Researcher: Which part of the target does this binder cover, and what is that surface made of? The target is beta-glucosidase BoGH3A from an unclassified Prevotella, possibly one domain of it, and the binder is a nanobody.
Target sequence: MSYTTFVYSDLQFSKQKIRADENCVVSCTIRNSGSRSGDEVVQLYIRDELASVSRPMMELKGFQRVNLQAGESKKIEFGITPEMLSMLNEQMQRVVEPGTFRIMIGASANDIRLRGIIEIL
Starting nanobody: QVKLEESGGGLVQAGGSLRLSCAASGSTSNIEYMGWFRQAPGKEREFVADINKKGNIPYYADSVKGRFTIYRDNYKNTVYLQMNSLKPEDTAVYYCNALALIGNREYWGQGTQVTVSS

A model of the two together, with the target as the first chain:
């Protein structure tokens, strides 16, 4: 449990429509809005909206720990790579399916603060 | 341009129920998610629930799971939040939210007050 509070803002994507073999960068700003310094583990989750019920609804794909003094802000960036979006097909090959992926950033899977979408062409 | 029109808020006793509605109009074809956030006095706006375009994949904050149900009528472009077993902690202004694919643009309603008395 953190002894301070953090505000997440300014979600941005380098691209919103990408090909299956392209990287993109998602970024946001974390600010310590409380009166004490503290750590926050900023987490990136990705959900494939076409995935069957046999796959996780939401997968942790990255995280970064930051320590911020009261009132301090820091920009956080995550690379979103084809490997993060890939799945095994019927031929046991790793592929990235065209479609919509939900990108979420938060303090935990149950504490999502920012939401966005990318489309794989 | 997307317009969100909310209704259904009000005063209710603890343990009671309310149903919020949010009708979307305008250029709605690019909306991928619709849902609800809420903001209690002195607190930051927090996520409550949303549902995808097809209406078959809802997602809930832990604080409301099992008590709230989100669903969508695609013929009316309307999302509903059925709120059961209401608690005083659910008192807040509830905002309808829509997230569009193009530009990752968010649209917000004007908010509707829900007050749960003990």
């Amino acid at each position: 449990m953190s002894y301070t509070t953090f505000v997440y803002s300014d979600l941005q994507f380098s691209k919103q429509k990408i090909r299956a073999d392209e990287n993109c960068v998602v970024s946001c700003t974390i600010r310590n809005s409380g009166s004490r310094s503290g750590d926050e583990v900023v987490q990136l989750y990705i959900r494939d909206e076409l995935a069957s019920v046999s796959r996780p609804m939401m997968e942790l794909k990255g995280f970064q720990r930051v320590n911020l003094q009261a009132g301090e802000s820091k920009k956080i960036e995550f690379g979103i790579t084809p490997e993060m979006l890939s799945m095994l097909n019927e031929q046991m090959q790793r592929v990235v399916e065209p479609g919509t992926f939900r990108i979420m950033i938060g303090a935990s899977a149950n504490d999502i603060r920012l939401r966005g979408i990318i489309e794989i062409l | 341009q997307v317009k969100l029109e909310e209704s259904g808020g009000g005063l209710v006793q603890a343990g009671g129920s309310l149903r919020l509605s949010c009708a979307a109009s305008g250029s709605t074809s690019n909306i991928e998610y619709m849902g609800w956030f809420r903001q209690a006095p002195g607190k930051e706006r927090e996520f409550v629930a949303d549902i995808n375009k097809k209406g078959n994949i809802p997602y809930y904050a832990d604080s409301v799971k099992g008590r709230f149900t989100i669903y969508r009528d695609n013929y009316k472009n309307t999302v509903y939040l059925q709120m059961n077993s209401l608690k005083p902690e659910d008192t807040a202004v509830y905002y309808c939210n829509a997230l569009a694919l193009i530009g990752n643009r968010e649209y917000w309603g004007q908010g509707t007050q829900v007050t749960v008395s003990s």

Modeller: It covers one face built from strands and neighbouring loops. Arginines dominate: R31, R47, R102 and R115. Among them lie greasy patches (V7, I112, I117, with F13 and M58 in loops) and a few acids, notably E49. So the face offers positive charge, oily surface and exposed backbone. Everything here, poses and rankings alike, is a computed forecast; no binding has been measured. Residues are counted straight along each chain, not by an antibody scheme.

Researcher: The starting nanobody is the first template. Round one is E32→D, in CDR1. The starting pose is too uncertain to say what E32 touches. Is the substitution harmful or helpful to the complex?

Modeller: Harmful, by prediction, so the template keeps E32. The new pose is no clearer, so the contacts can't explain the drop. Aspartate keeps the charge on a shorter side chain, which may reach less.

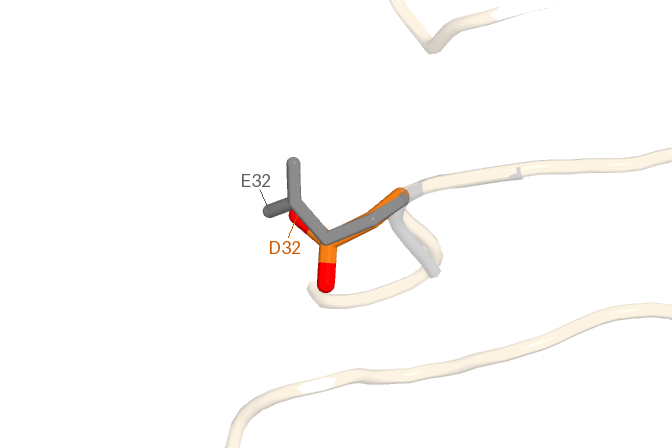
E32→D in close-up, with the old side chain gray and the new one orange; target residues would be blue, but none is close enough to be drawn. Here and below, any dashes link polar atoms that lie close in one sampled model; the discussion ignores those that don't recur across predictions.

Researcher: Next is L101→M in CDR3, again with no trustworthy contacts beforehand. True or false: the binder no longer binds as well as the template?

Modeller: False; it is predicted to bind better, and M101 joins the template. A confident interface now appears. M101 lies against the target's I117, and its backbone hydrogen-bonds to Q16. Methionine is long, flexible and greasy, which plausibly suits an oily strand.

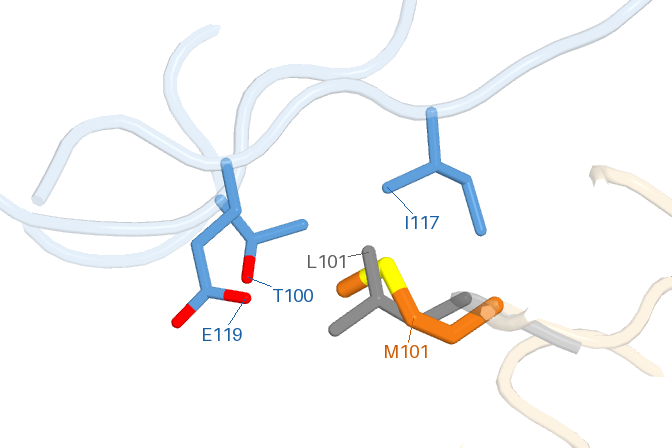
L101→M in close-up, with target residues T100, I117 and E119.

Researcher: Now Y33→D/I57→V/G103→Q. Y33 hydrogen-bonds to the target's E49 and rests against E49, R102 and I117. I57 only grazes R47, E49 and V53, and the backbone of G103 hydrogen-bonds to Q16. Would this raise or lower binding?

Modeller: Lower it, most likely, so the template stands. The confident pose disappears. Y33→D may well contribute, since it swaps an aromatic ring for a negative charge beside E49, but the three changes can't be separated.

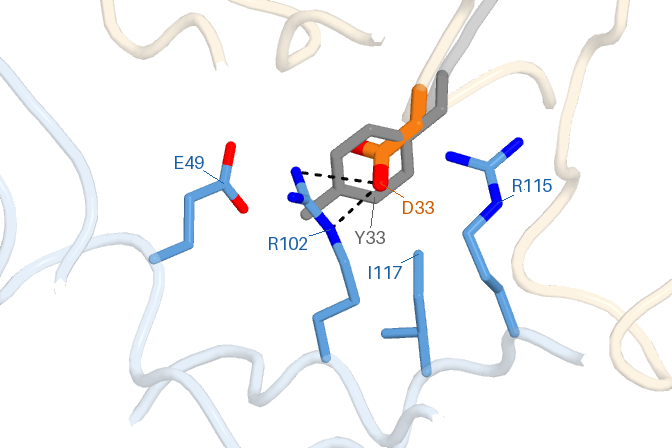
Y33→D in close-up, with target residues E49, R102, R115 and I117.

Researcher: Then E32→Y/K53→R/E106→Q. In the template, E32 leans on I117, E106 forms a salt bridge with R115, and K53 has no steady partner. A gain or a loss for binding?

Modeller: A large gain, by prediction, and all three carry forward. Y32 now covers both E49 and I117, Q106 keeps R115 through a hydrogen bond, and R53 still has no steady partner. Elsewhere, the binder's E44 reaches V7 while F37 lets go of R115. A broad, uncharged ring plausibly suits I117 and E49 better than an acid does, though this round can't isolate it.

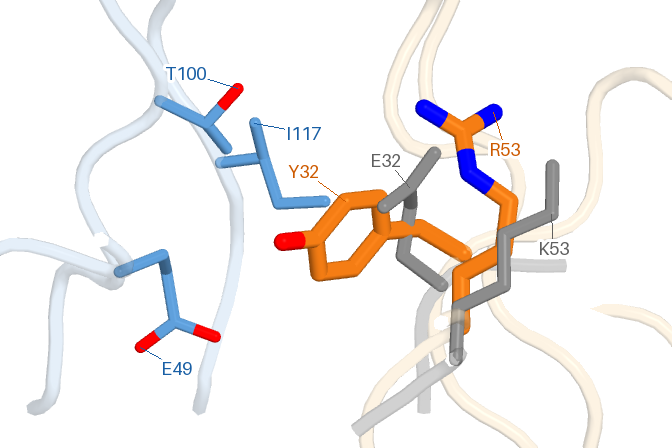
E32→Y/K53→R in close-up, with target residues E49, T100 and I117.

Researcher: Next, Y33→R/N97→E/N104→S. Y33 still holds E49, R102 and I117. N97 hydrogen-bonds to R115. N104 sits against F13 and G116, and its side chain hydrogen-bonds to the backbone of I117. Harmful or helpful?

Modeller: Harmful, and severely so in the predictions; the template is unchanged. No trustworthy interface remains. One likely factor is that R33 brings positive charge towards R102, but the blame can't be divided.

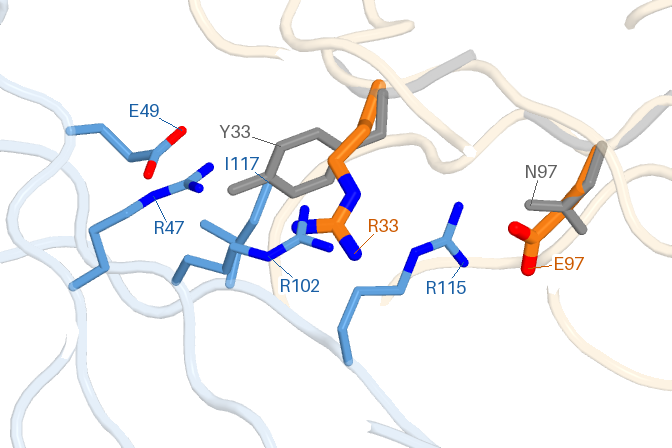
Y33→R/N97→E in close-up, laid onto the earlier design's pose, with target residues R47, E49, R102, R115 and I117.

Researcher: A single substitution: I57→D in CDR2. I57 rests on the target's P56. True or false: the binder no longer binds as well as the template?

Modeller: True; it is predicted to bind far less well, and I57 stays. D57 does gain a salt bridge with R47, but it also sits close to E49, another acid. Y32 picks up a hydrogen bond to E49 and F37 meets R115, while E44 loses V7, K65 loses its hydrogen bond to N110 and N104 loses G116. Repulsion from E49 probably offsets the attraction to R47.

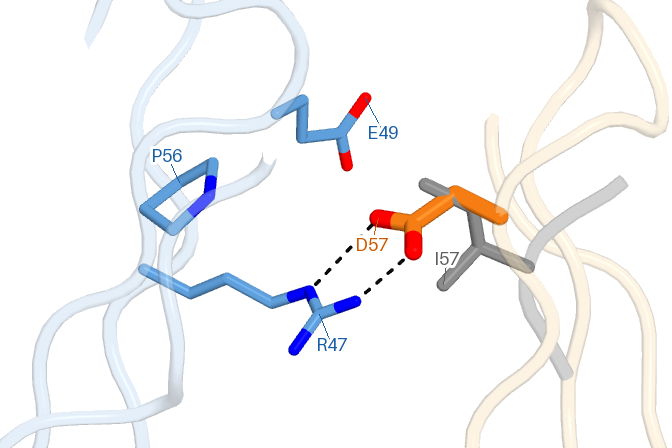
I57→D in close-up, with target residues R47, E49 and P56.

Researcher: Now N52→A/I57→L/L99→N. N52 only brushes E49, I57 rests on P56, and L99 covers R115 and I117. Would this raise or lower binding?

Modeller: Lower it, most likely, and by a wide margin. The template holds, and the variant has no dependable pose. Polar N99 is a poor match for the oily I117, which may matter most, but the round doesn't test it alone.

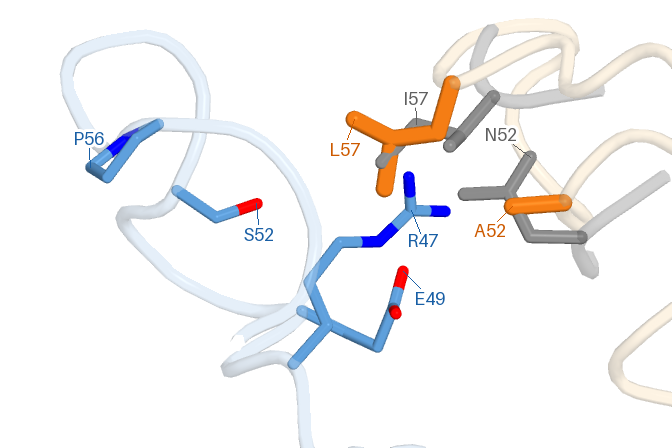
N52→A/I57→L in close-up, with target residues R47, E49, S52 and P56.

Researcher: D50→E, alone. D50 forms salt bridges with both R102 and R115. Gain or loss?

Modeller: A heavy loss, as predicted, so D50 remains. The confident pose goes, even though the charge is the same. Glutamate is longer, so the likely inference is that this spot is sensitive to size as well as charge.

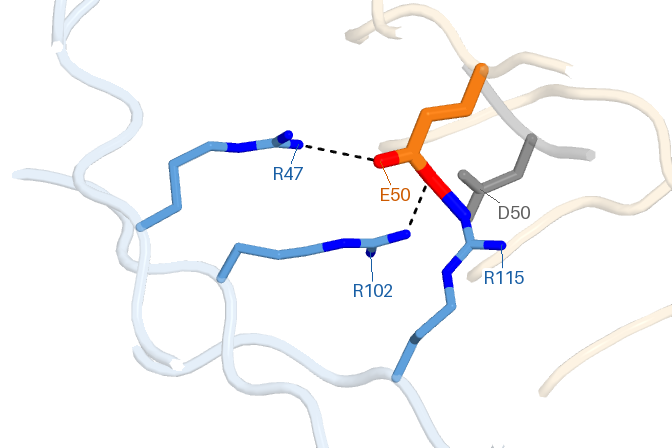
D50→E in close-up, with target residues R47, R102 and R115.

Researcher: D50→E again, now with N97→K/N104→D. N97 hydrogen-bonds to R115, and N104 touches F13, G116 and the backbone of I117. Harmful or helpful?

Modeller: Harmful, with another large predicted drop and no reliable interface; nothing carries forward. D50→E is costly by itself, so it may account for much of this. K97 would also place positive charge near R115.

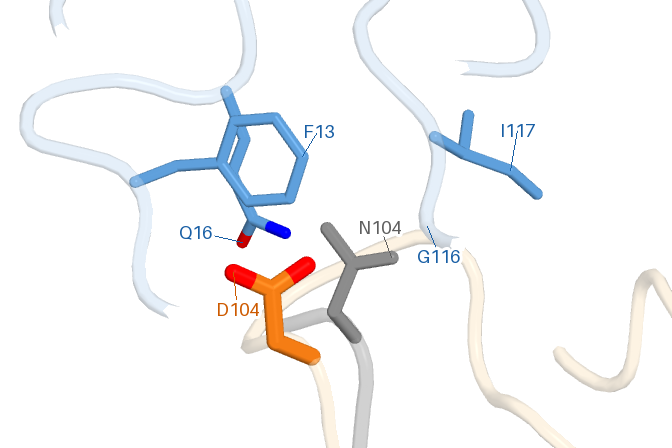
N104→D in close-up, laid onto the earlier design's pose, with target residues F13, Q16, G116 and I117.

Researcher: Y32→L, alone. Y32 covers E49 and I117. True or false: the binder no longer binds as well as the template?

Modeller: True; predicted binding falls far below the template's, which keeps Y32. The pose is no longer confident. Leucine is greasy enough for I117 but lacks the ring and hydroxyl, so those features probably matter here.

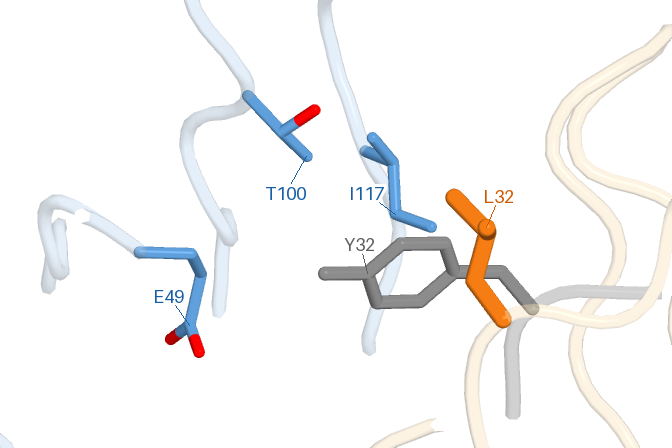
Y32→L in close-up, with target residues E49, T100 and I117.

Researcher: Y32→S/I57→F/G103→K. Y32 has those same contacts, I57 rests on P56, and the backbone of G103 hydrogen-bonds to Q16. Raise or lower?

Modeller: Lower it, most likely, and greatly; the template stays. S32 scarcely reaches I117, F57 shifts to R47, and K103 keeps the backbone bond to Q16. F37 and F47 now meet R115, and D62 pairs with N110 backbone to backbone. The small S32 leaves much of Y32's contact unfilled, a likely part of the cost.

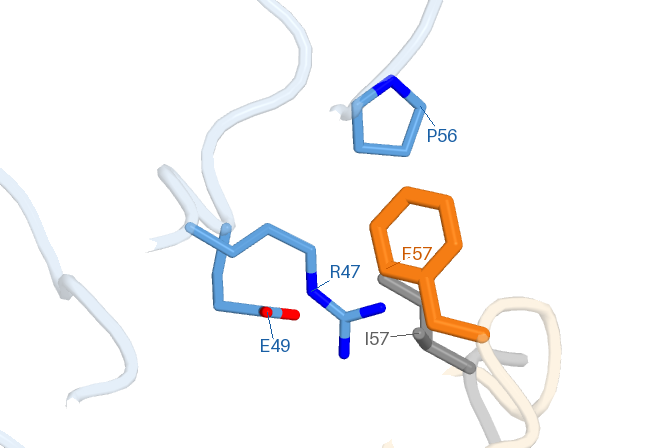
I57→F in close-up, with target residues R47, E49 and P56.

Researcher: Y32→K/Y33→W/L99→T. The two tyrosines share E49 and I117, Y33 also meets R102, and L99 covers R115 and I117. Gain or loss?

Modeller: A large predicted loss, leaving the template as it was. No confident contacts survive. All three positions touch I117, and both K32 and T99 are less greasy than what they replace, a plausible but unseparated cause.

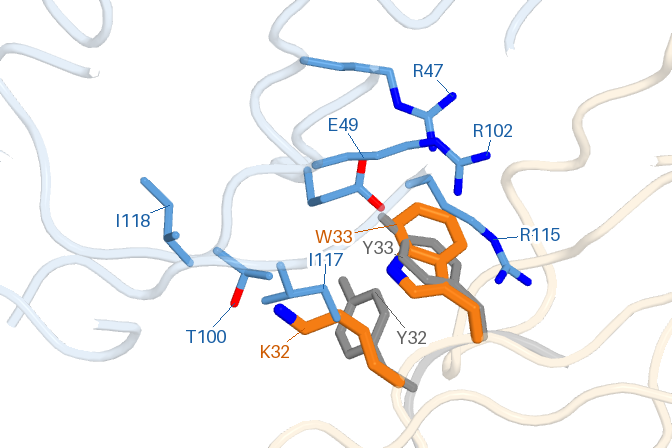
Y32→K/Y33→W in close-up, laid onto the earlier design's pose, with target residues R47, E49, T100, R102, R115, I117 and I118.

Researcher: I57→W/L99→E/M101→H. I57 rests on P56, L99 on R115 and I117, and M101 on T100, I117 and E119. Harmful or helpful?

Modeller: Harmful, again by a wide predicted margin, so all three originals stay. The interface can't be placed with confidence. E99 could attract R115, but it puts charge against I117, and H101 is more polar than methionine. Either could contribute.

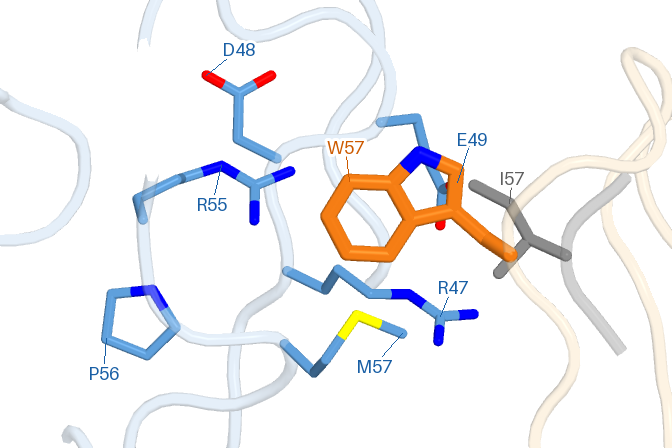
I57→W in close-up, with target residues R47, D48, E49, R55, P56 and M57.

Researcher: G103→R, alone, where the backbone hydrogen-bonds to Q16. True or false: the binder no longer binds as well as the template?

Modeller: True; the predicted fall is large, and G103 stays. Yet R103 keeps the bond to Q16, and F37 even gains R115. The only listed loss is K65's hydrogen bond to N110. These contacts don't explain so big a drop; the bulk and charge of arginine may simply be unwelcome.

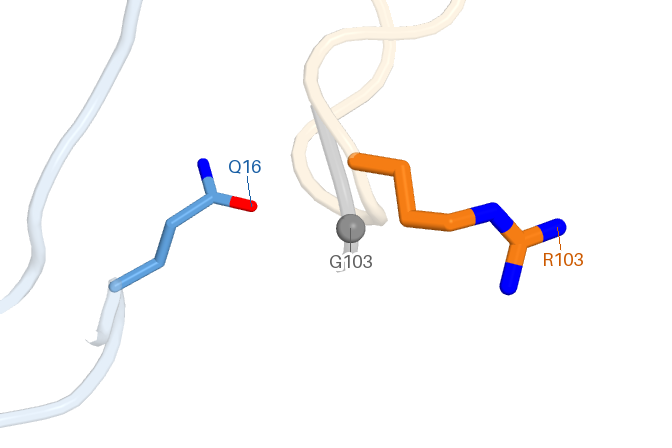
G103→R in close-up, with target residue Q16.

Researcher: K54→G/I57→L/P58→T, all in CDR2. K54 hardly meets A51, I57 rests on P56, and P58 just grazes R47. Raise or lower?

Modeller: Raise it, most likely, and all three enter the template. L57 now lies against R47 and E49, and the backbone of T58 hydrogen-bonds to R47, while G54 has no steady contact. Y32 gains a hydrogen bond to E49, and Y33 one to R102. Proline has no backbone NH to offer and threonine does, which may help at 58, but the credit is shared.

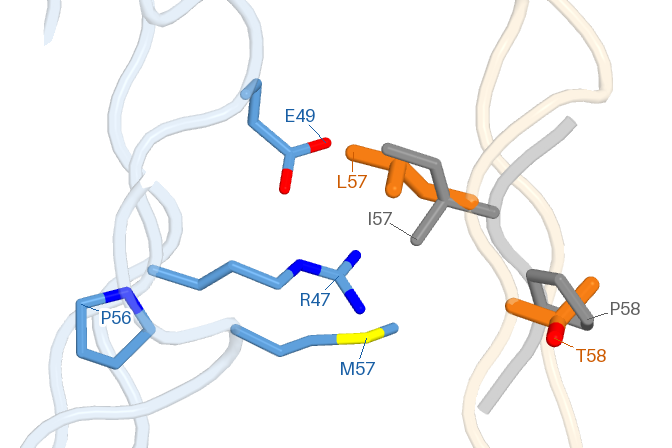
I57→L/P58→T in close-up, with target residues R47, E49, P56 and M57.

Researcher: Y59→F, alone. Y59 lies on M58 and I112, and its side chain hydrogen-bonds to the backbone of A109. Gain or loss?

Modeller: A large predicted loss, so Y59 stays. F59 turns to R47 and R102. T58 loses its bond to R47 and K65 its bond to N110, though F37 gains R115 and L99 gains G116. Only a hydroxyl was removed, so its hydrogen bond to A109 is the likely key.

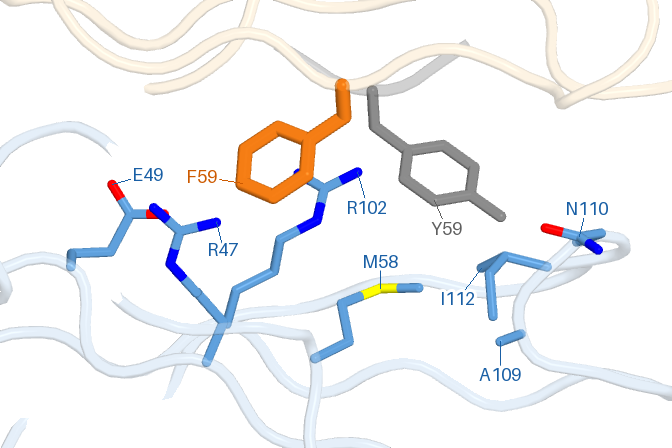
Y59→F in close-up, with target residues R47, E49, M58, R102, A109, N110 and I112.

Researcher: Which design finishes on top?

Modeller: The one with K54→G/I57→L/P58→T added to L101→M and E32→Y/K53→R/E106→Q. It is predicted to bind far better than the starting nanobody, through a confident interface.
Final nanobody: QVKLEESGGGLVQAGGSLRLSCAASGSTSNIYYMGWFRQAPGKEREFVADINRGGNLTYYADSVKGRFTIYRDNYKNTVYLQMNSLKPEDTAVYYCNALAMIGNRQYWGQGTQVTVSS

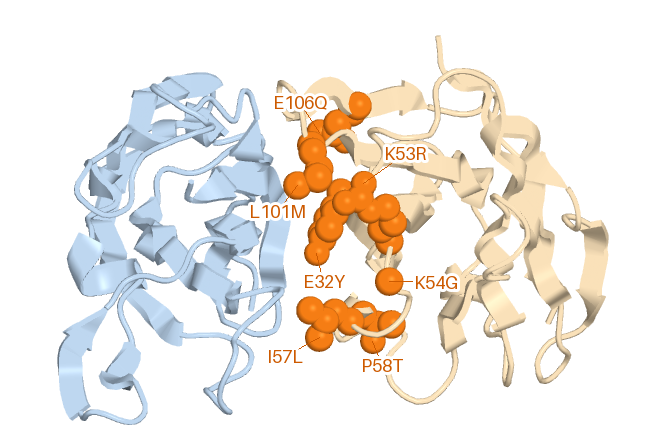
The whole final complex, target pale blue and binder pale orange, with the side chains that differ from the start as orange spheres.

Researcher: So what does this target want from a binder?

Modeller: The predictions favor these choices:

At 50, keep aspartate for R102 and R115; even glutamate costs heavily. At 59, keep tyrosine, hydroxyl included. At 32, tyrosine suits E49 and I117, and leucine alone does not replace it. Y33 also looks important, though its replacements were only tried in company.

Against I117, favor greasy side chains at 99 and 101. Polar or charged ones there always came with losses, but never alone. N97 and N104 look worth keeping for their hydrogen bonds, with the same caution.

At 57, avoid an acid near E49. Leucine appeared in both a losing and a winning combination, so its own value is open. At 103, keep glycine; arginine alone is costly. At 106, glutamine can hold R115 without a charge, though its separate effect is unknown.

Above all, don't add positive charge beside the arginines, and don't count a new salt bridge as a gain until its neighbours are checked.